# A nanobody against a Microbacterium alcohol dehydrogenase domain

## The starting interface

The target was an alcohol dehydrogenase catalytic domain-containing protein from an unclassified Microbacterium, possibly just one domain of it. The binder was a 113-residue nanobody (VHH), numbered sequentially rather than by an antibody scheme.

Target sequence: MARAIVYTEFGSPDVLHLIEVPDPIALNGEAVVRIEAAGVNPIDAKLRSAKRPSPPITEPRGVGFDGAGVIESLGDDVEAFAVGDRVAIRDTVGTYASLLAVPVEMLVALP

Starting design: DVQLQASGGGSVQAGGSLRLSCVASQNISNLYSVGWYRQVPGSQRERVALIANGRILYAGSVEGRFTISRDNAKNSIYLQMNNLKPEDSAVYYCRARGILYYWGQGTQVTVSS

Here is the predicted structure of the unmutated complex.
Amino acid sequence: MARAIVYTEFGSPDVLHLIEVPDPIALNGEAVVRIEAAGVNPIDAKLRSAKRPSPPITEPRGVGFDGAGVIESLGDDVEAFAVGDRVAIRDTVGTYASLLAVPVEMLVALP
Amino acid sequence: DVQLQASGGGSVQAGGSLRLSCVASQNISNLYSVGWYRQVPGSQRERVALIANGRILYAGSVEGRFTISRDNAKNSIYLQMNNLKPEDSAVYYCRARGILYYWGQGTQVTVSS
Repeated sequence: MARAIVYTEFGSPDVLHLIEVPDPIALNGEAVVRIEAAGVNPIDAKLRSAKRPSPPITEPRGVGFDGAGVIESLGDDVEAFAVGDRVAIRDTVGTYASLLAVPVEMLVALP
Repeated sequence: DVQLQASGGGSVQAGGSLRLSCVASQNISNLYSVGWYRQVPGSQRERVALIANGRILYAGSVEGRFTISRDNAKNSIYLQMNNLKPEDSAVYYCRARGILYYWGQGTQVTVSS
């Protein structure tokens, strides 16, 4: 089971909590990244606090727009990356999670 | 719980066009991504087109021929497929993704030469 930080109601940081979710699976052209670090962005707090108008919450909402980690698995037809590669994740939501499946176009190799 | 209903599949001759539609049971504008995937028997589902965090991504095999779009007011996602080829024959699925993954049922596209 993967883990993710979510909120199910608008509010202060106290509304954040950890849930277990099914392990993501990399489909063709995707990678599963074991996330080691996630960025902090002001928009996360504005959405969580409802300072920025948002639709009503009807399902758990995740946080995080940037991350970095290690590729744990690959779907078919991925040639630019290998399992164990260190990567940054860009232009993706939900990076406050232990595992995230992303299109490889959202990955940047790290030394 | 988000439910997705895909439609618009059918049979066409090579060079033809189809437009796929996917209607969500509720507002999905706050989800991380929406897109179309396809699958032939014996293979993984492959991403065909995706809208994610302001970016639009296409599989190389369909770029220039397929266009994904969305209409948030109608909770709908579309795939316009032009210049269809026999290799495009597959079951097409729409997906909406947040923390959880929501799949539509498939719609069959068959392209004859």

Nothing here was measured; all structures and outcomes are computed predictions.

The starting nanobody used all three CDRs and part of its framework. CDR1 lay along the target loop from Thr58 to Gly62 and reached Val93. CDR2 rested on target Asp91, Pro103, Glu105 and Met106, while CDR3 met target Val6, Val21, Glu59 and Gly62. Framework Tyr37 and Trp103 packed on target Leu27. Two salt bridges joined binder Arg47 to target Glu105 and binder Arg55 to target Asp91.

Each round changed the best design so far, called the reference, which was replaced only when a variant was predicted to bind better.

## Across the three CDRs

Round 1 combined L50F in CDR2 with Y102D in CDR3. Binder Leu50 had grazed target Pro103, and Tyr102 had hydrogen-bonded to target Glu59. The variant's predicted affinity sank far below the reference's, and no reliable pose emerged. Aspartate may have been repelled by Glu59, or phenylalanine may have crowded Pro103; the pair could not be separated.

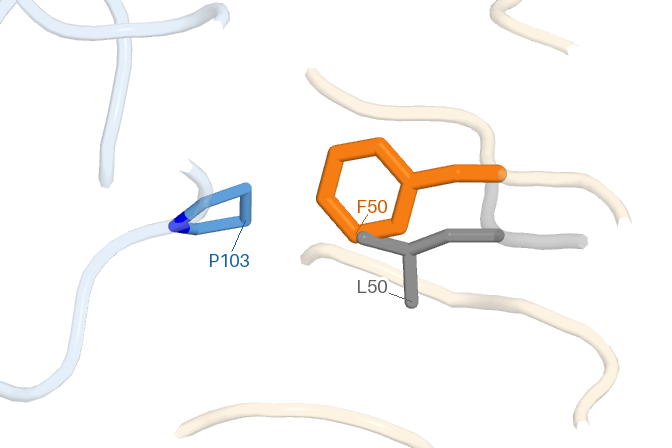
L50F near target Pro103, with the old side chain gray, the new one orange and target residues blue. These views use one predicted model apiece and draw its polar contacts as dashes; the discussion ignores those that don't recur across predictions.

Round 2 made Q26Y and Y32R in CDR1. Binder Gln26 had hydrogen-bonded to target Thr58, while Tyr32 had bonded to the target's Gly62 backbone and packed on Val93 and Gly94. Taken together, the changes appeared binding-neutral in the model. Tyr26 leaned on Thr58 and Arg32 on target Thr92. Several framework hydrogen bonds disappeared as other contacts formed, suggesting an even trade.

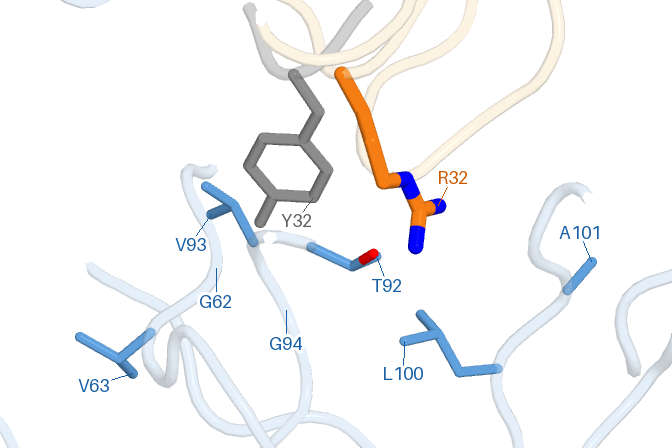
Y32R among target Gly62, Thr92, Val93 and Gly94.

Round 3 tried L31P, at a CDR1 leucine that had packed on target Glu59. With this change, the reference was expected to be roughly matched as a binder. Proline settled against target Arg61 and Val93, while binder Asn30 lost its packing on Arg61. The loop apparently tolerated a more rigid backbone here.

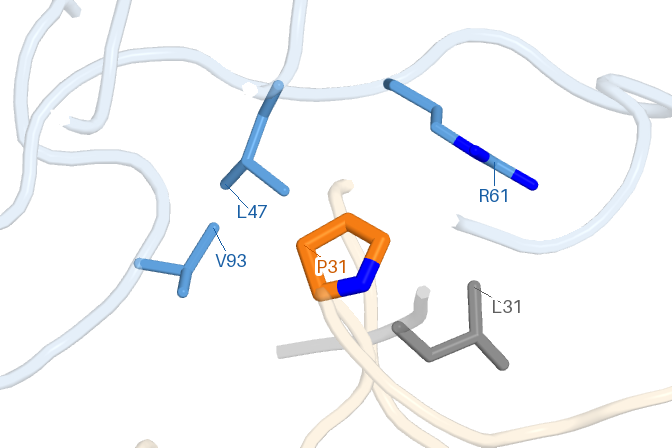
L31P near target Leu47, Arg61 and Val93, with the old binder laid onto the new pose.

Round 4 paired I99R and L100N in CDR3. Binder Ile99 had rested on target Val6 and Gly62, and its neighbor Leu100 on target Val21. The predicted effect on binding was severely detrimental, and the variant could not be placed with confidence. Putting charged and polar groups against this largely nonpolar patch probably cost desolvation and packing, though neither change was tested alone.

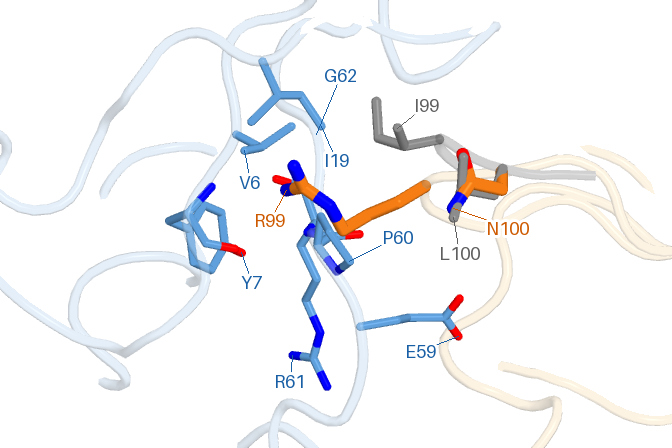
I99R and L100N near target Val6, Ile19, Pro60 and Gly62, with the variant laid onto the earlier design's pose.

Round 5 joined Y32Q in CDR1 to A52V in CDR2. Binder Tyr32 had engaged target Gly62, Val93 and Gly94, whereas Ala52 had scarcely reached target Met106. Computationally, this binder bound comparably to the reference. Gln32 only skimmed target Val93 and Leu100, but Val52 packed on Met106. A gain at one site may have offset a loss at the other.

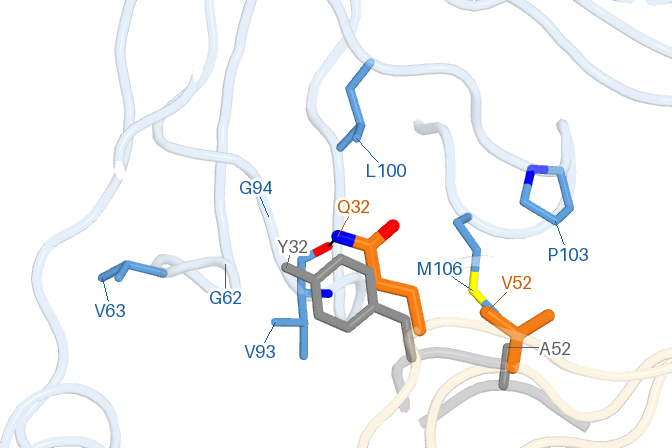
Y32Q and A52V with target Gly62, Val93, Pro103 and Met106.

Round 6 put L31F at the CDR1 position that had packed on target Glu59. In the model, this left the binder no more or less sticky toward the target. Phe31 made no lasting contact, while binder Asn30 gained hydrogen bonds to target Thr58 and Arg61. Since leucine, proline and phenylalanine fared alike, position 31 probably contributed little.

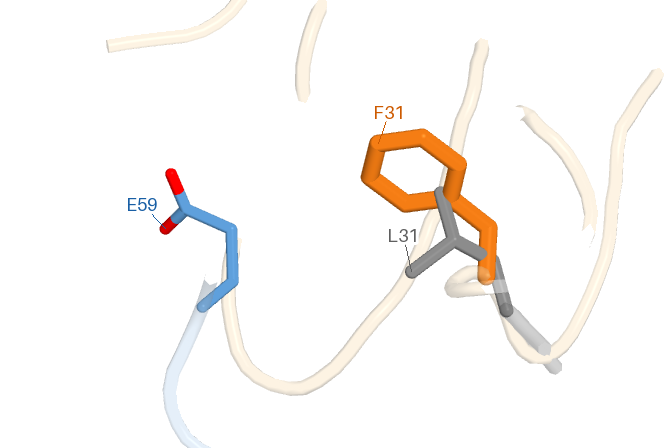
L31F beside target Glu59.

Round 7 made R95K in CDR3, where the arginine had lightly touched target Leu27 and Glu30. The variant's predicted affinity stayed about level with the reference's. Lysine only brushed Glu30, and binder Arg97 gained a hydrogen bond to the target's Val93 backbone. Keeping the charge at a marginal contact plausibly altered little.

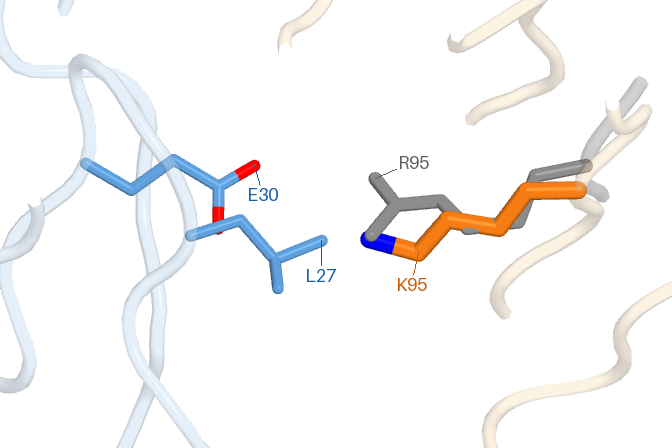
R95K near target Leu27 and Glu30.

## CDR2 and the neighboring loops

Round 8 tried L57K, at a CDR2 leucine that had packed on target Pro103 and Glu105. Taken on its own, the change appeared to disfavor binding in the model. Lysine hardly reached Glu105 and formed no salt bridge, and binder Arg45 and Glu46 lost their contacts with target Asn28. Despite the nearby acid, this spot seemed to prefer nonpolar packing.

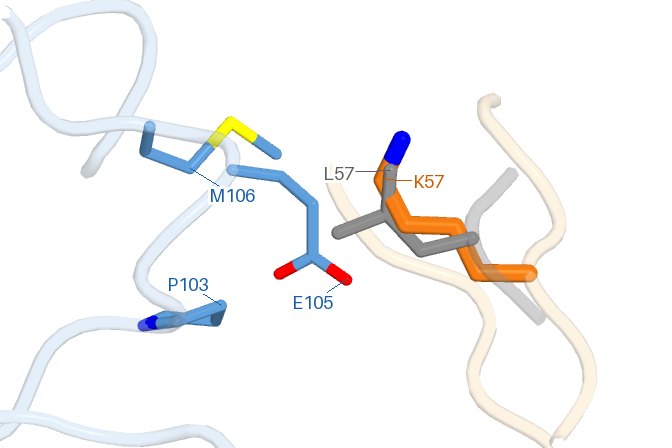
L57K near target Pro103, Glu105 and Met106.

Round 9 introduced A52Y, at the CDR2 alanine that had just grazed target Met106. With this change, the reference was predicted to be outperformed. Tyr52 hydrogen-bonded to target Thr92 and packed on Thr92, Pro103 and Met106. Its ring probably filled space that alanine had left empty, with a partner for its hydroxyl. Binder Tyr32 also moved its backbone bond from target Gly62 to Val93, and binder Asn27 gained one to target Thr58. A52Y was carried forward into the reference.

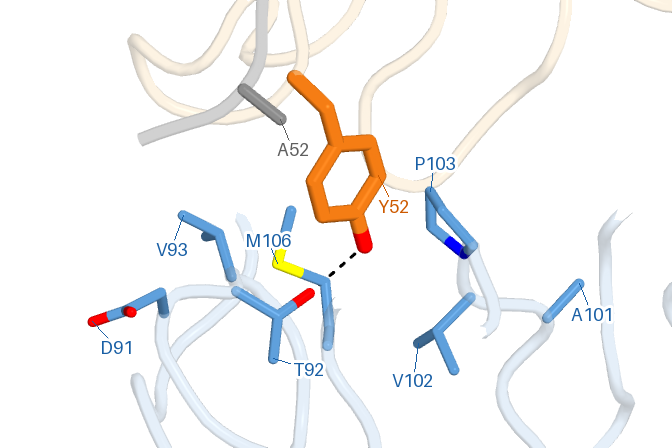
A52Y among target Thr92, Pro103 and Met106.

Round 10 made S29Y in CDR1, where serine had packed on target Pro55. The predicted effect on binding was neutral. Tyrosine sat on the same proline without finding further partners, and binder Asn27 lost its backbone bond to target Thr58. The extra bulk apparently brought no net benefit.

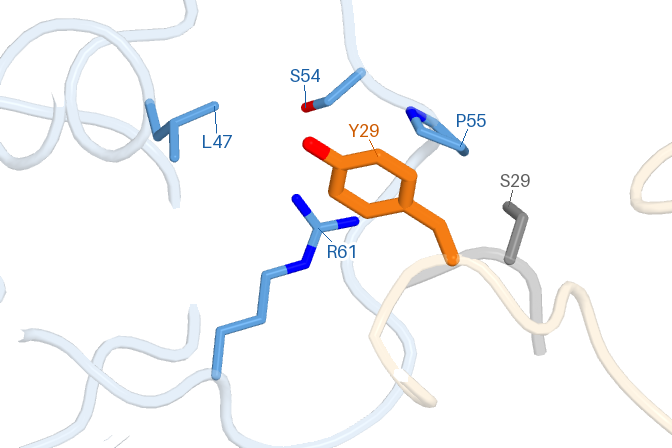
S29Y near target Ser54, Pro55 and Arg61.

Round 11 combined Y52A and L57A in CDR2. Binder Tyr52 had engaged target Thr92, Pro103 and Met106, and Leu57 had covered target Pro103 and Glu105. Computationally, this binder bound unfavorably compared with the reference. Ala52 barely reached Met106, and Ala57 barely reached Glu105. Undoing A52Y could explain the decline by itself, so the cost of L57A remained unclear.

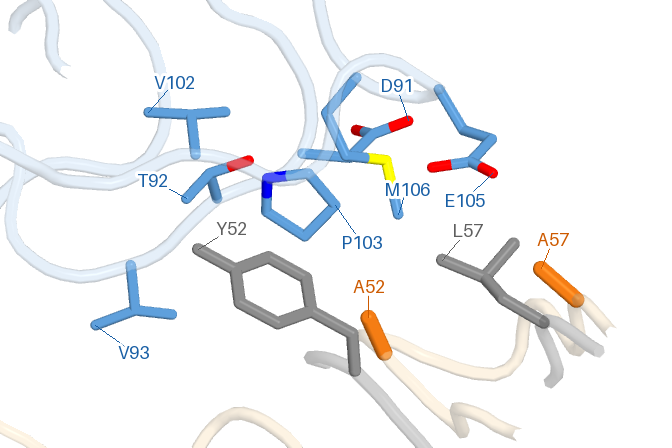
Y52A and L57A with target Thr92, Pro103, Glu105 and Met106.

Round 12 paired L57I in CDR2 with R97H in CDR3. Binder Leu57 had packed on target Pro103 and Glu105, and Arg97 had hydrogen-bonded to the target's Ala101 backbone. The changes left the modelled binder about as sticky as before. Isoleucine kept both packing contacts, as suits a similar nonpolar side chain. Histidine only skimmed Ala101, suggesting that the arginine's bond was dispensable or was compensated elsewhere.

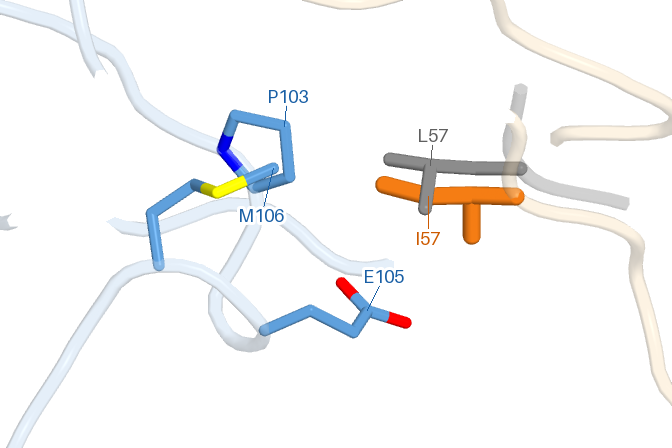
L57I beside target Pro103, Glu105 and Met106.

## CDR3 and the rim of the site

Round 13 made S29F in CDR1 and Y101F in CDR3. Binder Ser29 had packed on target Pro55, while Tyr101 had lightly touched target Pro24 and Ala101. The variant's predicted affinity fell below the reference's. Neither phenylalanine held a stable contact. Binder Asn27 lost its bond to target Thr58, but that had also happened in round 10 without penalty. Both sites lost a hydroxyl, and the contacts did not reveal which change mattered.

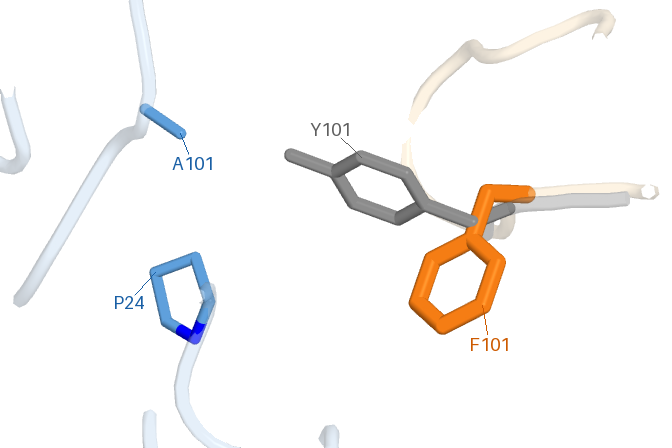
Y101F near target Pro24 and Ala101.

Round 14 tried I99N, at the CDR3 isoleucine that by then packed on target Ala4, Val6 and Gly62. Taken on its own, the change was predicted to disfavor binding. Asparagine hydrogen-bonded to the target's Pro60 backbone but gave up the packing. As round 4 had suggested, this patch seemed to need a hydrophobic side chain, and one polar bond was a poor substitute.

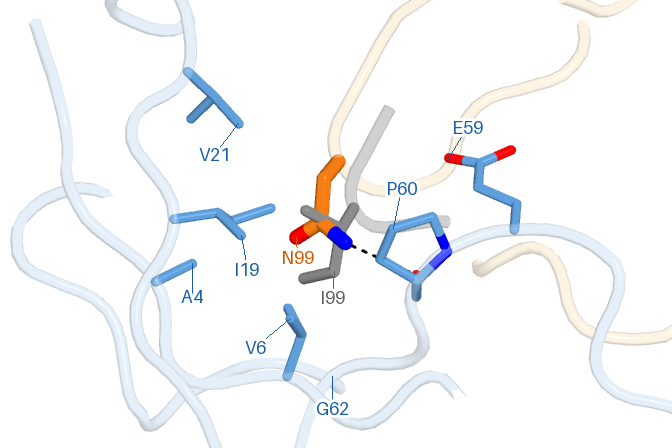
I99N among target Ala4, Val6, Pro60 and Gly62.

Round 15 combined S29Y in CDR1 with L100F in CDR3. Binder Ser29 had rested on target Pro55, and binder Leu100 on target Val21 and Pro60. With both changes, the reference was expected to be surpassed as a binder. Each ring kept its predecessor's partners. Because S29Y alone had been neutral on the same reference, the gain probably came from Phe100 covering the nonpolar patch more fully, although the two may have cooperated. Both changes were carried forward.

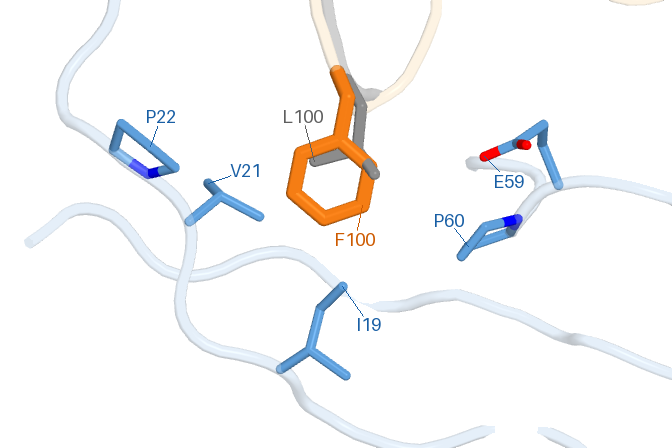
L100F beside target Val21, Pro22 and Pro60.

Round 16 paired N30S in CDR1 with L57F in CDR2. Binder Asn30 had packed on target Pro55 and Arg61, and Leu57 on target Pro103, Glu105 and Met106. The predicted effect on binding was favorable. Ser30 stayed on Arg61, and Phe57 lay on Glu105 and Met106. Binder Tyr29 gained packing on target Ser54 and Arg61, and Asn27 hydrogen-bonded to target Thr58. Serine may have made room for Tyr29, or phenylalanine may have offered a broader nonpolar face; neither was isolated. Both changes were kept.

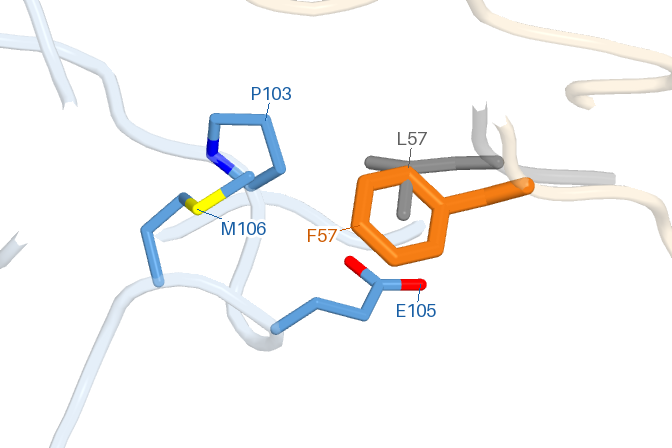
L57F near target Pro103, Glu105 and Met106.

## The whole interface

The best design overall carried S29Y, N30S, A52Y, L57F and L100F. It was predicted to bind far better than the starting nanobody, with a confidently modelled interface.

Final design: DVQLQASGGGSVQAGGSLRLSCVASQNIYSLYSVGWYRQVPGSQRERVALIYNGRIFYAGSVEGRFTISRDNAKNSIYLQMNNLKPEDSAVYYCRARGIFYYWGQGTQVTVSS

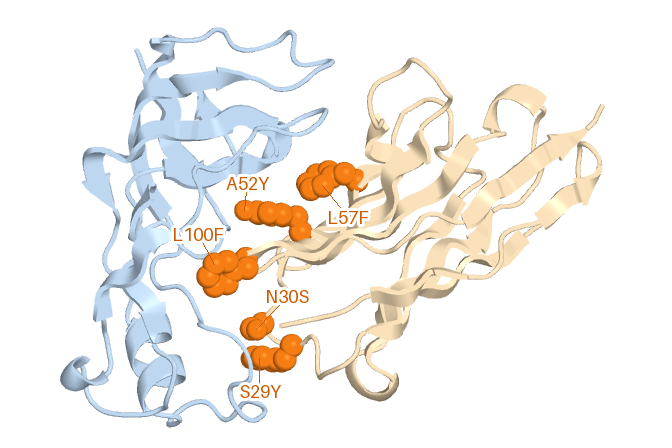
The final complex, with the target pale blue, the binder pale orange and side chains that differ from the start as orange spheres.

## What this target wants

The predictions favored filling two largely nonpolar patches. Around target Thr92, Pro103 and Met106, they favored tyrosine at binder position 52, which supplied both packing and a hydrogen bond, with leucine, isoleucine or phenylalanine at 57. Around target Val6, Val21 and Pro60, they favored hydrophobic CDR3 residues: isoleucine at 99 and, probably, phenylalanine over leucine at 100.

Polar contacts surrounded these patches in the final model. Binder Arg47, Arg55 and Arg95 formed salt bridges with target Glu105, Asp91 and Glu30, respectively, and binder Tyr102 hydrogen-bonded to target Glu59. Framework Tyr37 and Trp103 still covered target Leu27. Most of these were never varied, so their individual worth remained unknown. CDR1 tolerated several changes at 26, 31 and 32, while Tyr29 and Ser30 suited the target loop from Ser54 to Arg61.

The predictions argued against lysine at binder position 57, asparagine at 99 and shrinking both CDR2 packing residues to alanine. They also disfavored S29F with Y101F and, most strongly, L50F with Y102D and I99R with L100N. Above all, they favored keeping hydrophobic packing over trading it for a nearby charge or a single hydrogen bond.